Designing a minibinder against Eleusine coracana thioredoxin

The target is thioredoxin from Eleusine coracana subsp. coracana: MLRISFRASVMAAGIADEKKPAVFYYTAVWCGPCRAIAPVISKLSDMYPSIPVYKVDIDMDGLGSKLGPLKIFSVPTFHFYHKGEKASEVVGADVKKLEAAMENLHK

The starting binder is: NRKLELFNKYLEKYLKAVKEGNREEARKYLQKIMYVKWYYASGGNLSEEDKEVIEARAKHAGENMVNSWTPEETVEILKRVVLQ

The two are predicted to dock like this:
Amino acid sequence: MLRISFRASVMAAGIADEKKPAVFYYTAVWCGPCRAIAPVISKLSDMYPSIPVYKVDIDMDGLGSKLGPLKIFSVPTFHFYHKGEKASEVVGADVKKLEAAMENLHK
Amino acid sequence: NRKLELFNKYLEKYLKAVKEGNREEARKYLQKIMYVKWYYASGGNLSEEDKEVIEARAKHAGENMVNSWTPEETVEILKRVVLQ
Repeated sequence: MLRISFRASVMAAGIADEKKPAVFYYTAVWCGPCRAIAPVISKLSDMYPSIPVYKVDIDMDGLGSKLGPLKIFSVPTFHFYHKGEKASEVVGADVKKLEAAMENLHK
Repeated sequence: NRKLELFNKYLEKYLKAVKEGNREEARKYLQKIMYVKWYYASGGNLSEEDKEVIEARAKHAGENMVNSWTPEETVEILKRVVLQ
């Protein structure tokens, strides 16, 4: 399930849900590779409906001071959360790593 | 406001660099624009660690824009992203 995250409180709520894994997908409108990977992300979200995928635009107002601690150096970046903790991440538009990370998070 | 002043200043310098064919200067001013955007989005009270993250992200954004978009497309993206 692909969800658009506008605020840090939505991100915190998604992280705090220990019954469900979650993926945070960091993107930007200026990111060419992000456009290229979008169909893959949609496909993976449909394949794993129990795993919400939160799309986070790093240029969105209201995220300012929260992005620093997250250490997002580049886009696309994917953070995979399990039981409230970041279990893994994928940096860049690496389809094989994305598929593996989703499969590992499922269960 | 100070964010708008810096944006206009660096955008003017970016366009001048493009006209002169100076790709590296064009990239550097794109980086400066994105740093300004995130600096003011943070409220301006950044740790040194947070400044390093924002600098690296701004560099990545500048490189991506110079390599991915025409100058005309880049200006429209910047207006959308910085001037929300």

All structures and binding effects described here are computed predictions, not experimental measurements.

The first design changes binder residue H60→N, and the calculation rates it level with the starting sequence. In the binder's third helix, H60 lies against target W30 and S74 and hydrogen bonds to the backbone of V75. The smaller asparagine gives up W30 but keeps the rest, so a ring seems unnecessary here. The starting sequence remains the template, the best design so far, on which each new one is built.

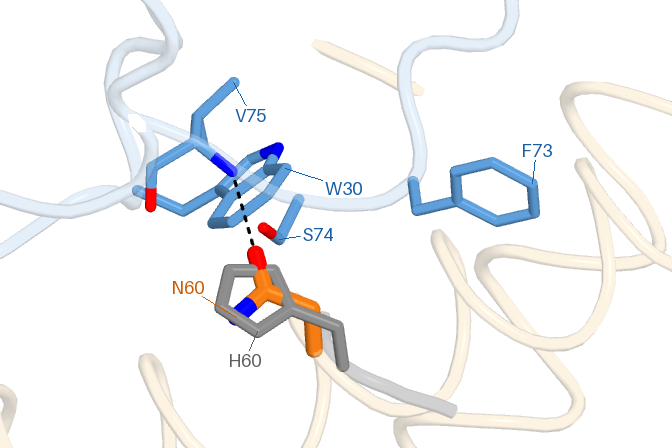
H60→N near target W30, S74 and V75, with the old side chain gray, the new one orange and the target blue. These views use one predicted model apiece and draw its polar contacts as dashes; the text counts only contacts that most of the models share.

A41→L, E49→N and H60→E together are disfavored. L41, in the second helix, reaches target G62, and E60 keeps the histidine's contacts. However, N49 cannot form the salt bridge to target K71, and binder K37 loses its own to target D61. Burying an acid at 60 may also be costly, but the changes cannot be separated.

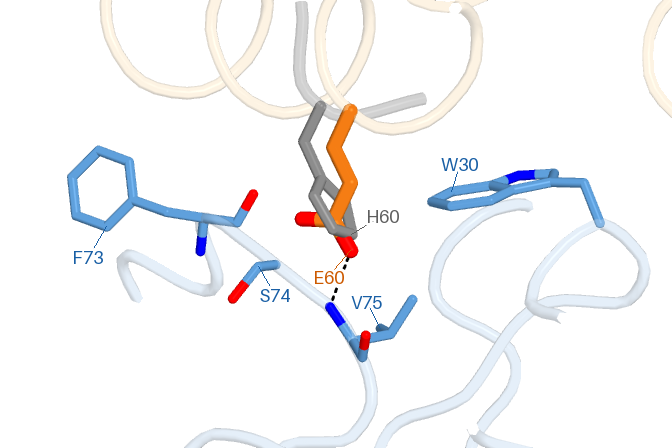
H60→E beside target W30, F73, S74 and V75.

The calculation strongly disfavors M34→K, K37→R and V53→L. In the template, M34 grazes target W30 and D59, K37 engages D59 and D61, and V53 rests on K71 and F73. The variant has no reliably predicted binding position, so there are no new contacts to explain the result.

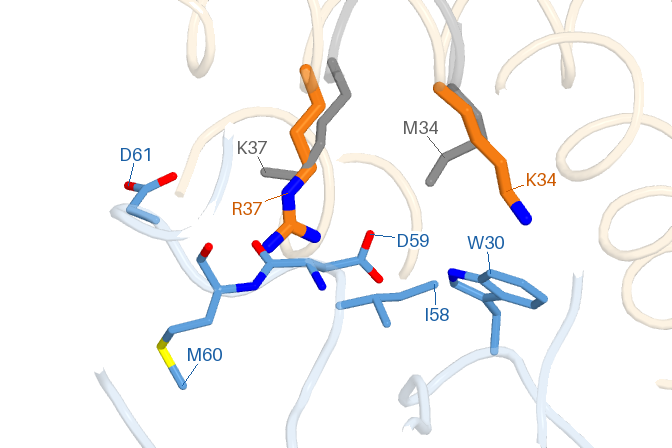
K37→R and M34→K, overlaid on the template's pose, near target W30, D59 and D61.

R80→K, in the fourth helix, makes no appreciable difference. Both side chains are long and positive, and both only brush target V29. The template is unchanged.

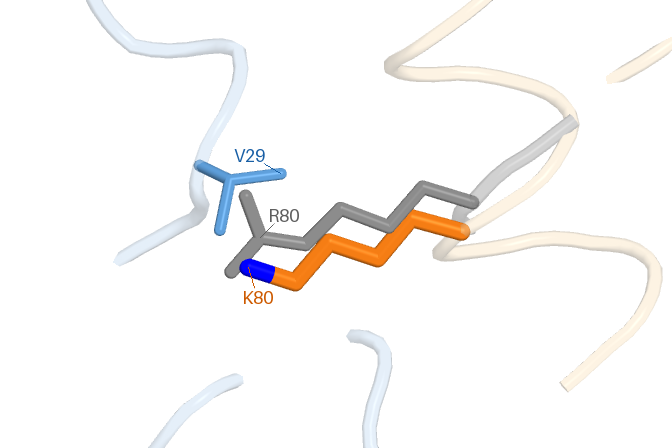
R80→K next to target V29.

With E49→Q and D50→E, the calculation again shows no preference. Neutral Q49 gives up the salt bridge to target K71, and E50 loses the aspartate's faint contact with G68 and P69. Neither interaction appears to contribute much, and neither change is kept.

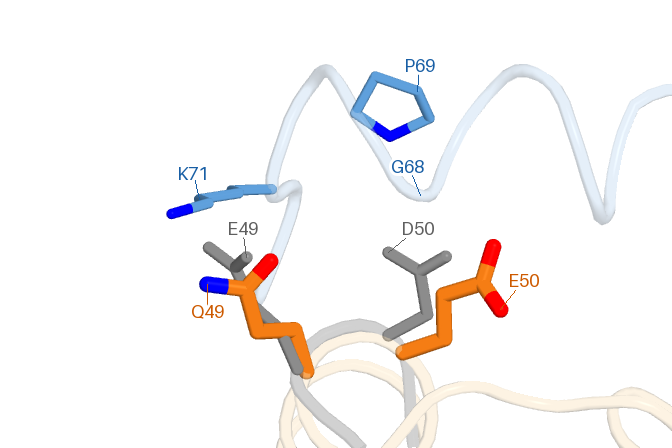
E49→Q and D50→E near target G68, P69 and K71.

E49→N alone is also neutral and is not adopted. The short amide has no lasting contact with the target, which confirms that the model can do without the K71 salt bridge. The earlier setback that included N49 therefore probably involved L41 or E60.

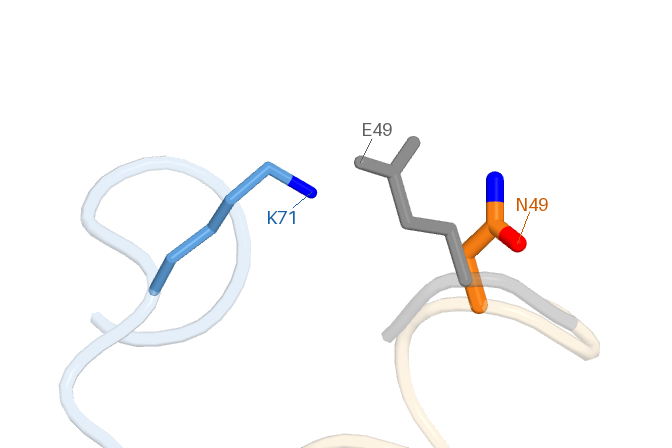
E49→N opposite target K71.

K37→L comes out even with the template. The lysine lies against target D59, hydrogen bonds to its backbone and pairs with D61, and leucine does none of this. Exposed polar contacts may gain little over contact with water, which would explain the indifference. K37 stays.

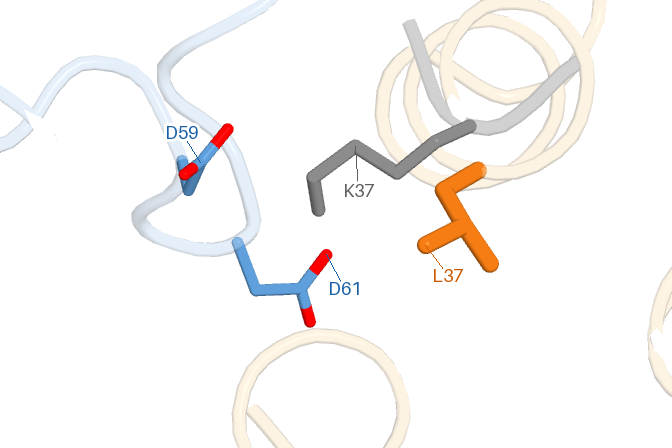
K37→L near target D59 and D61.

Combining H60→N with N64→Q is favored by the calculation. N60 behaves as before. N64 touched only target W30, whereas glutamine, longer by a methylene, also reaches C31 and P33 and hydrogen bonds to the backbones of G32 and V75. Since N60 alone was neutral, the gain likely comes from Q64, whose amide can both donate and accept hydrogen bonds. This design becomes the template.

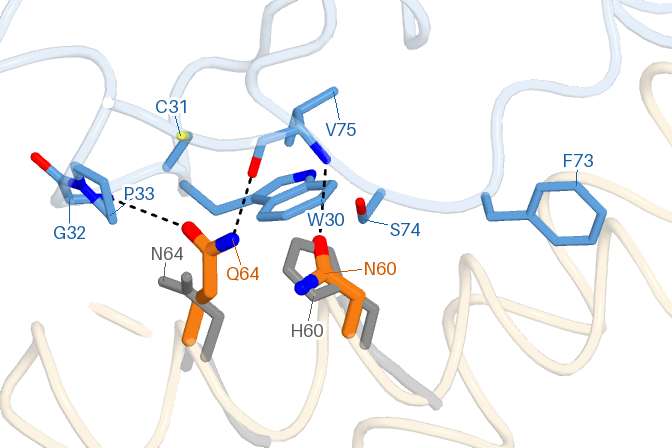
N64→Q and H60→N with target W30, C31, G32, P33, S74 and V75.

S42→R with R57→W is strongly disfavored. Position 42 had no regular partner, and its arginine now bonds to the backbone of target G64. W57 keeps I58 and F73 and adds L67, but loses the arginine's hydrogen bonds to the I72 and F73 backbones, while binder V53 leaves target K71. A bulky indole may disturb the fit along this loop, though R42 could share the blame.

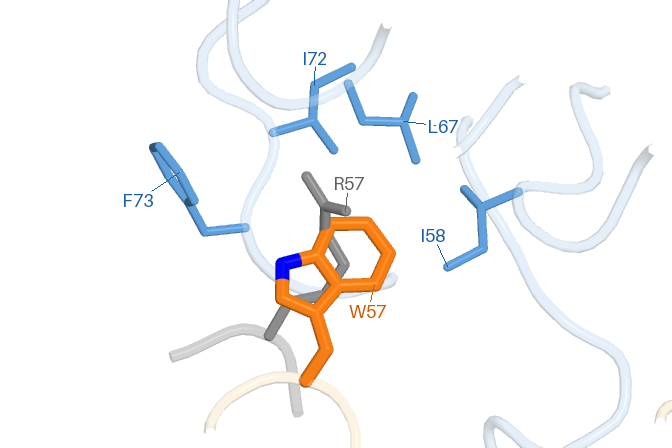
R57→W among target I58, L67, I72 and F73.

The calculation disfavors M34→Y, W38→Y and V53→L. Y34 replaces methionine's packing on target W30 with hydrogen bonds to W30 and D59. Y38 largely loses the tryptophan's contacts with W30, I58 and D59. L53 keeps F73 but not K71, and binder R57 loses its hold on F73. The new polar bonds apparently do not repay these losses.

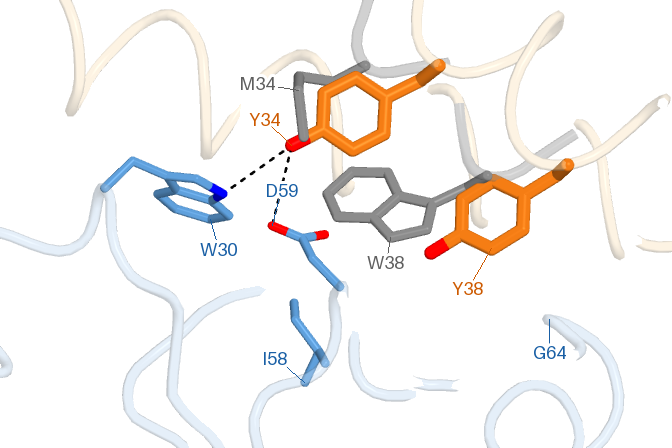
W38→Y and M34→Y near target W30, I58, D59 and G64.

On its own, R57→Q is favored. Glutamine preserves the packing on target I58 and F73 and both hydrogen bonds to the target backbone, and it adds S74. Binder W38 now reaches target L67, while D50 and V53 meet G68. A shorter, uncharged side chain plausibly lets the helices settle closer to this largely nonpolar patch. Q57 joins the template.

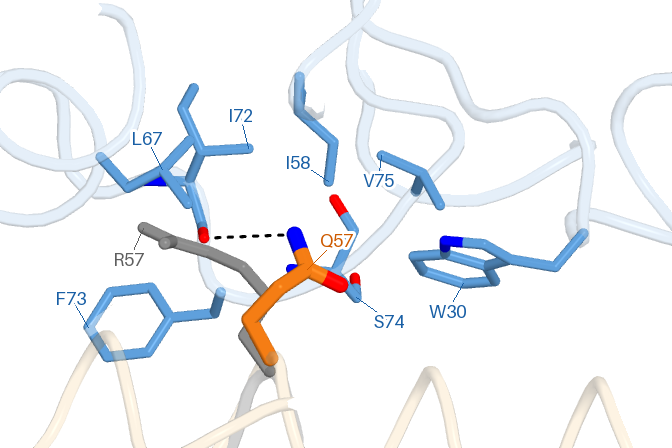
R57→Q with target I58, L67, I72, F73 and S74.

D50→I is disfavored by the calculation. Isoleucine keeps the aspartate's contact with target G68 and adds P69, and binder A41 and S42 both engage G64. These added contacts do not explain the outcome. One possibility is that this spot, early in the third helix, suits a polar residue better.

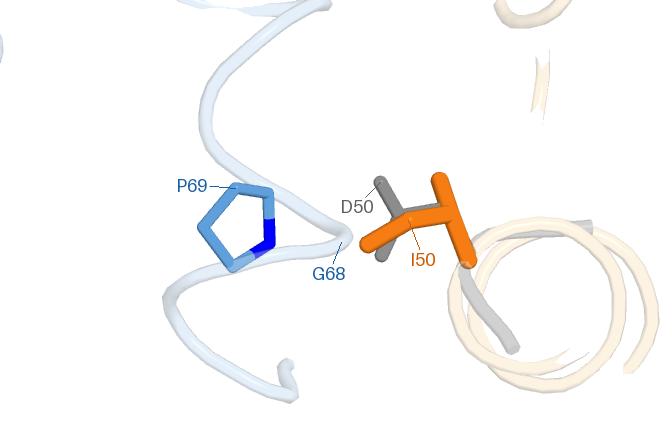
D50→I against target G68 and P69.

The pair S42→Y and N60→V is disfavored. Y42 turns a glancing contact with target G64 into packing and a backbone hydrogen bond. V60 touches W30 and S74, but its hydrocarbon side chain cannot replace asparagine's bond to the V75 backbone. That loss may matter, although the contacts of binder D50 and V53 also shift.

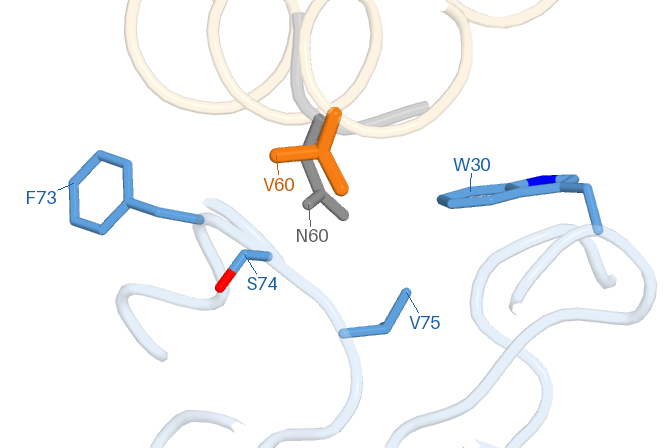
N60→V beside target W30, F73, S74 and V75.

The calculation disfavors A41→P with Q57→R. Alanine only skimmed target G64 and S65, and proline, which tends to disrupt helices, makes no stable contact. Arginine keeps the backbone bonds but no longer packs on F73 or S74, and the W38 and D50 contacts gained with glutamine disappear. This fits the earlier preference for Q57, though P41 may add to the cost.

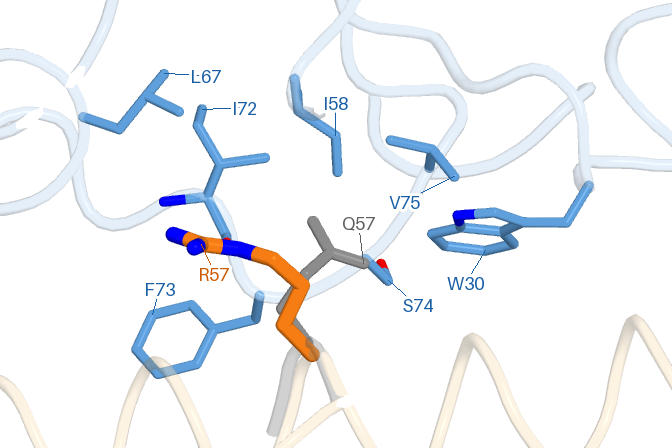
Q57→R with target I58, L67, I72, F73 and S74.

V53→R plus Q57→M is disfavored as well. R53 trades valine's contact with target K71 for L67 and a bond to the G64 backbone. M57 adds packing on W30 and I72 but drops glutamine's hydrogen bonds, and binder W38 parts from target I58 and L67. The two long side chains may crowd this region.

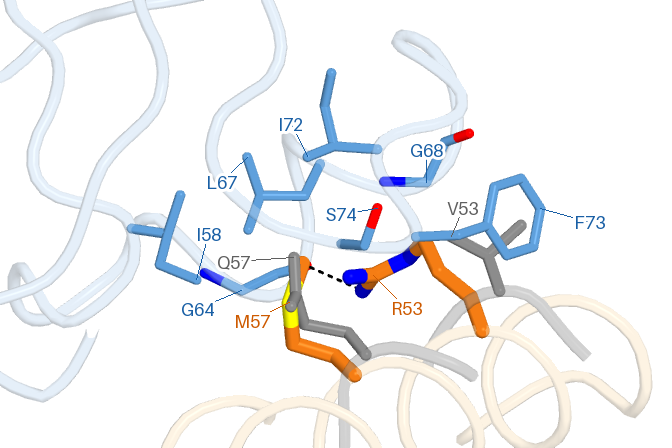
Q57→M and V53→R near target I58, G64, L67, G68, I72 and F73.

W38→Y, Q57→I and R80→K together are favored by the calculation. Y38 gives up target W30 and I58 but keeps L67 and a hydrogen bond to D59. I57 loses the bond to I72, retains the main-chain bond to F73, and packs on W30, I58, F73 and S74. K80, neutral when tested alone, just brushes V29. Compact, nonpolar isoleucine may cover surface that the smaller tyrosine vacates, which could explain why Y38 fares better here than before, but neither change is tested alone. All three are kept.

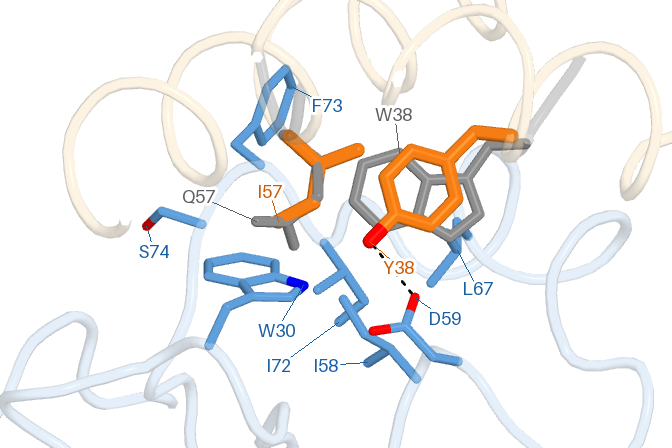
Q57→I and W38→Y with target W30, I58, D59, L67, F73 and S74.

This is the best design, strongly favored over the start and with a confidently predicted interface. It carries W38→Y, R57→I, H60→N, N64→Q and R80→K: NRKLELFNKYLEKYLKAVKEGNREEARKYLQKIMYVKYYYASGGNLSEEDKEVIEAIAKNAGEQMVNSWTPEETVEILKKVVLQ

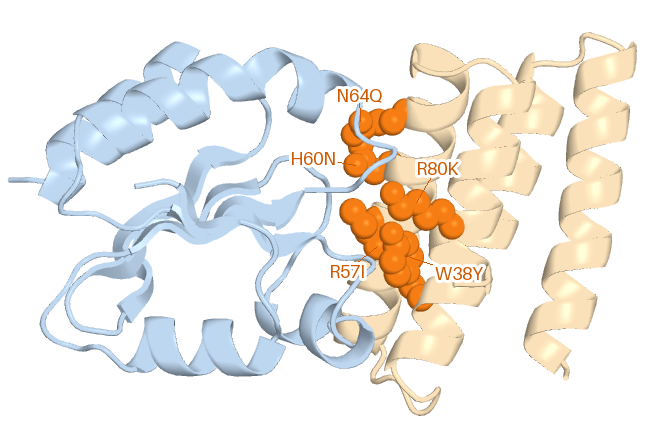
The final complex, with the target pale blue, the binder pale orange and the changed side chains as orange spheres.

The predictions favor a binder that surrounds target W30 with nonpolar surface, here from M34, I57, A61, M65, W69 and I77, and covers target F73 with the compact V53, A56 and I57. They also favor hydrogen bonds to the target's exposed backbone: glutamine at 64 for G32 and V75, asparagine or histidine at 60 for V75, and the main chain of 57 for F73. Position 57 does best uncharged and modest in size, with isoleucine in the best design, while 38 suits an aromatic residue able to hydrogen bond to target D59.

The salt bridges from binder positions 37 and 49 appear dispensable. The calculation argues against isoleucine at 50 and prefers glutamine to arginine at 57. Larger residues at 34, 42 and 53, leucine or proline at 41, glutamate or valine at 60, and tryptophan or methionine at 57 also warrant caution, although they appear only in disfavored combinations. Extra contacts alone do not ensure better predicted binding.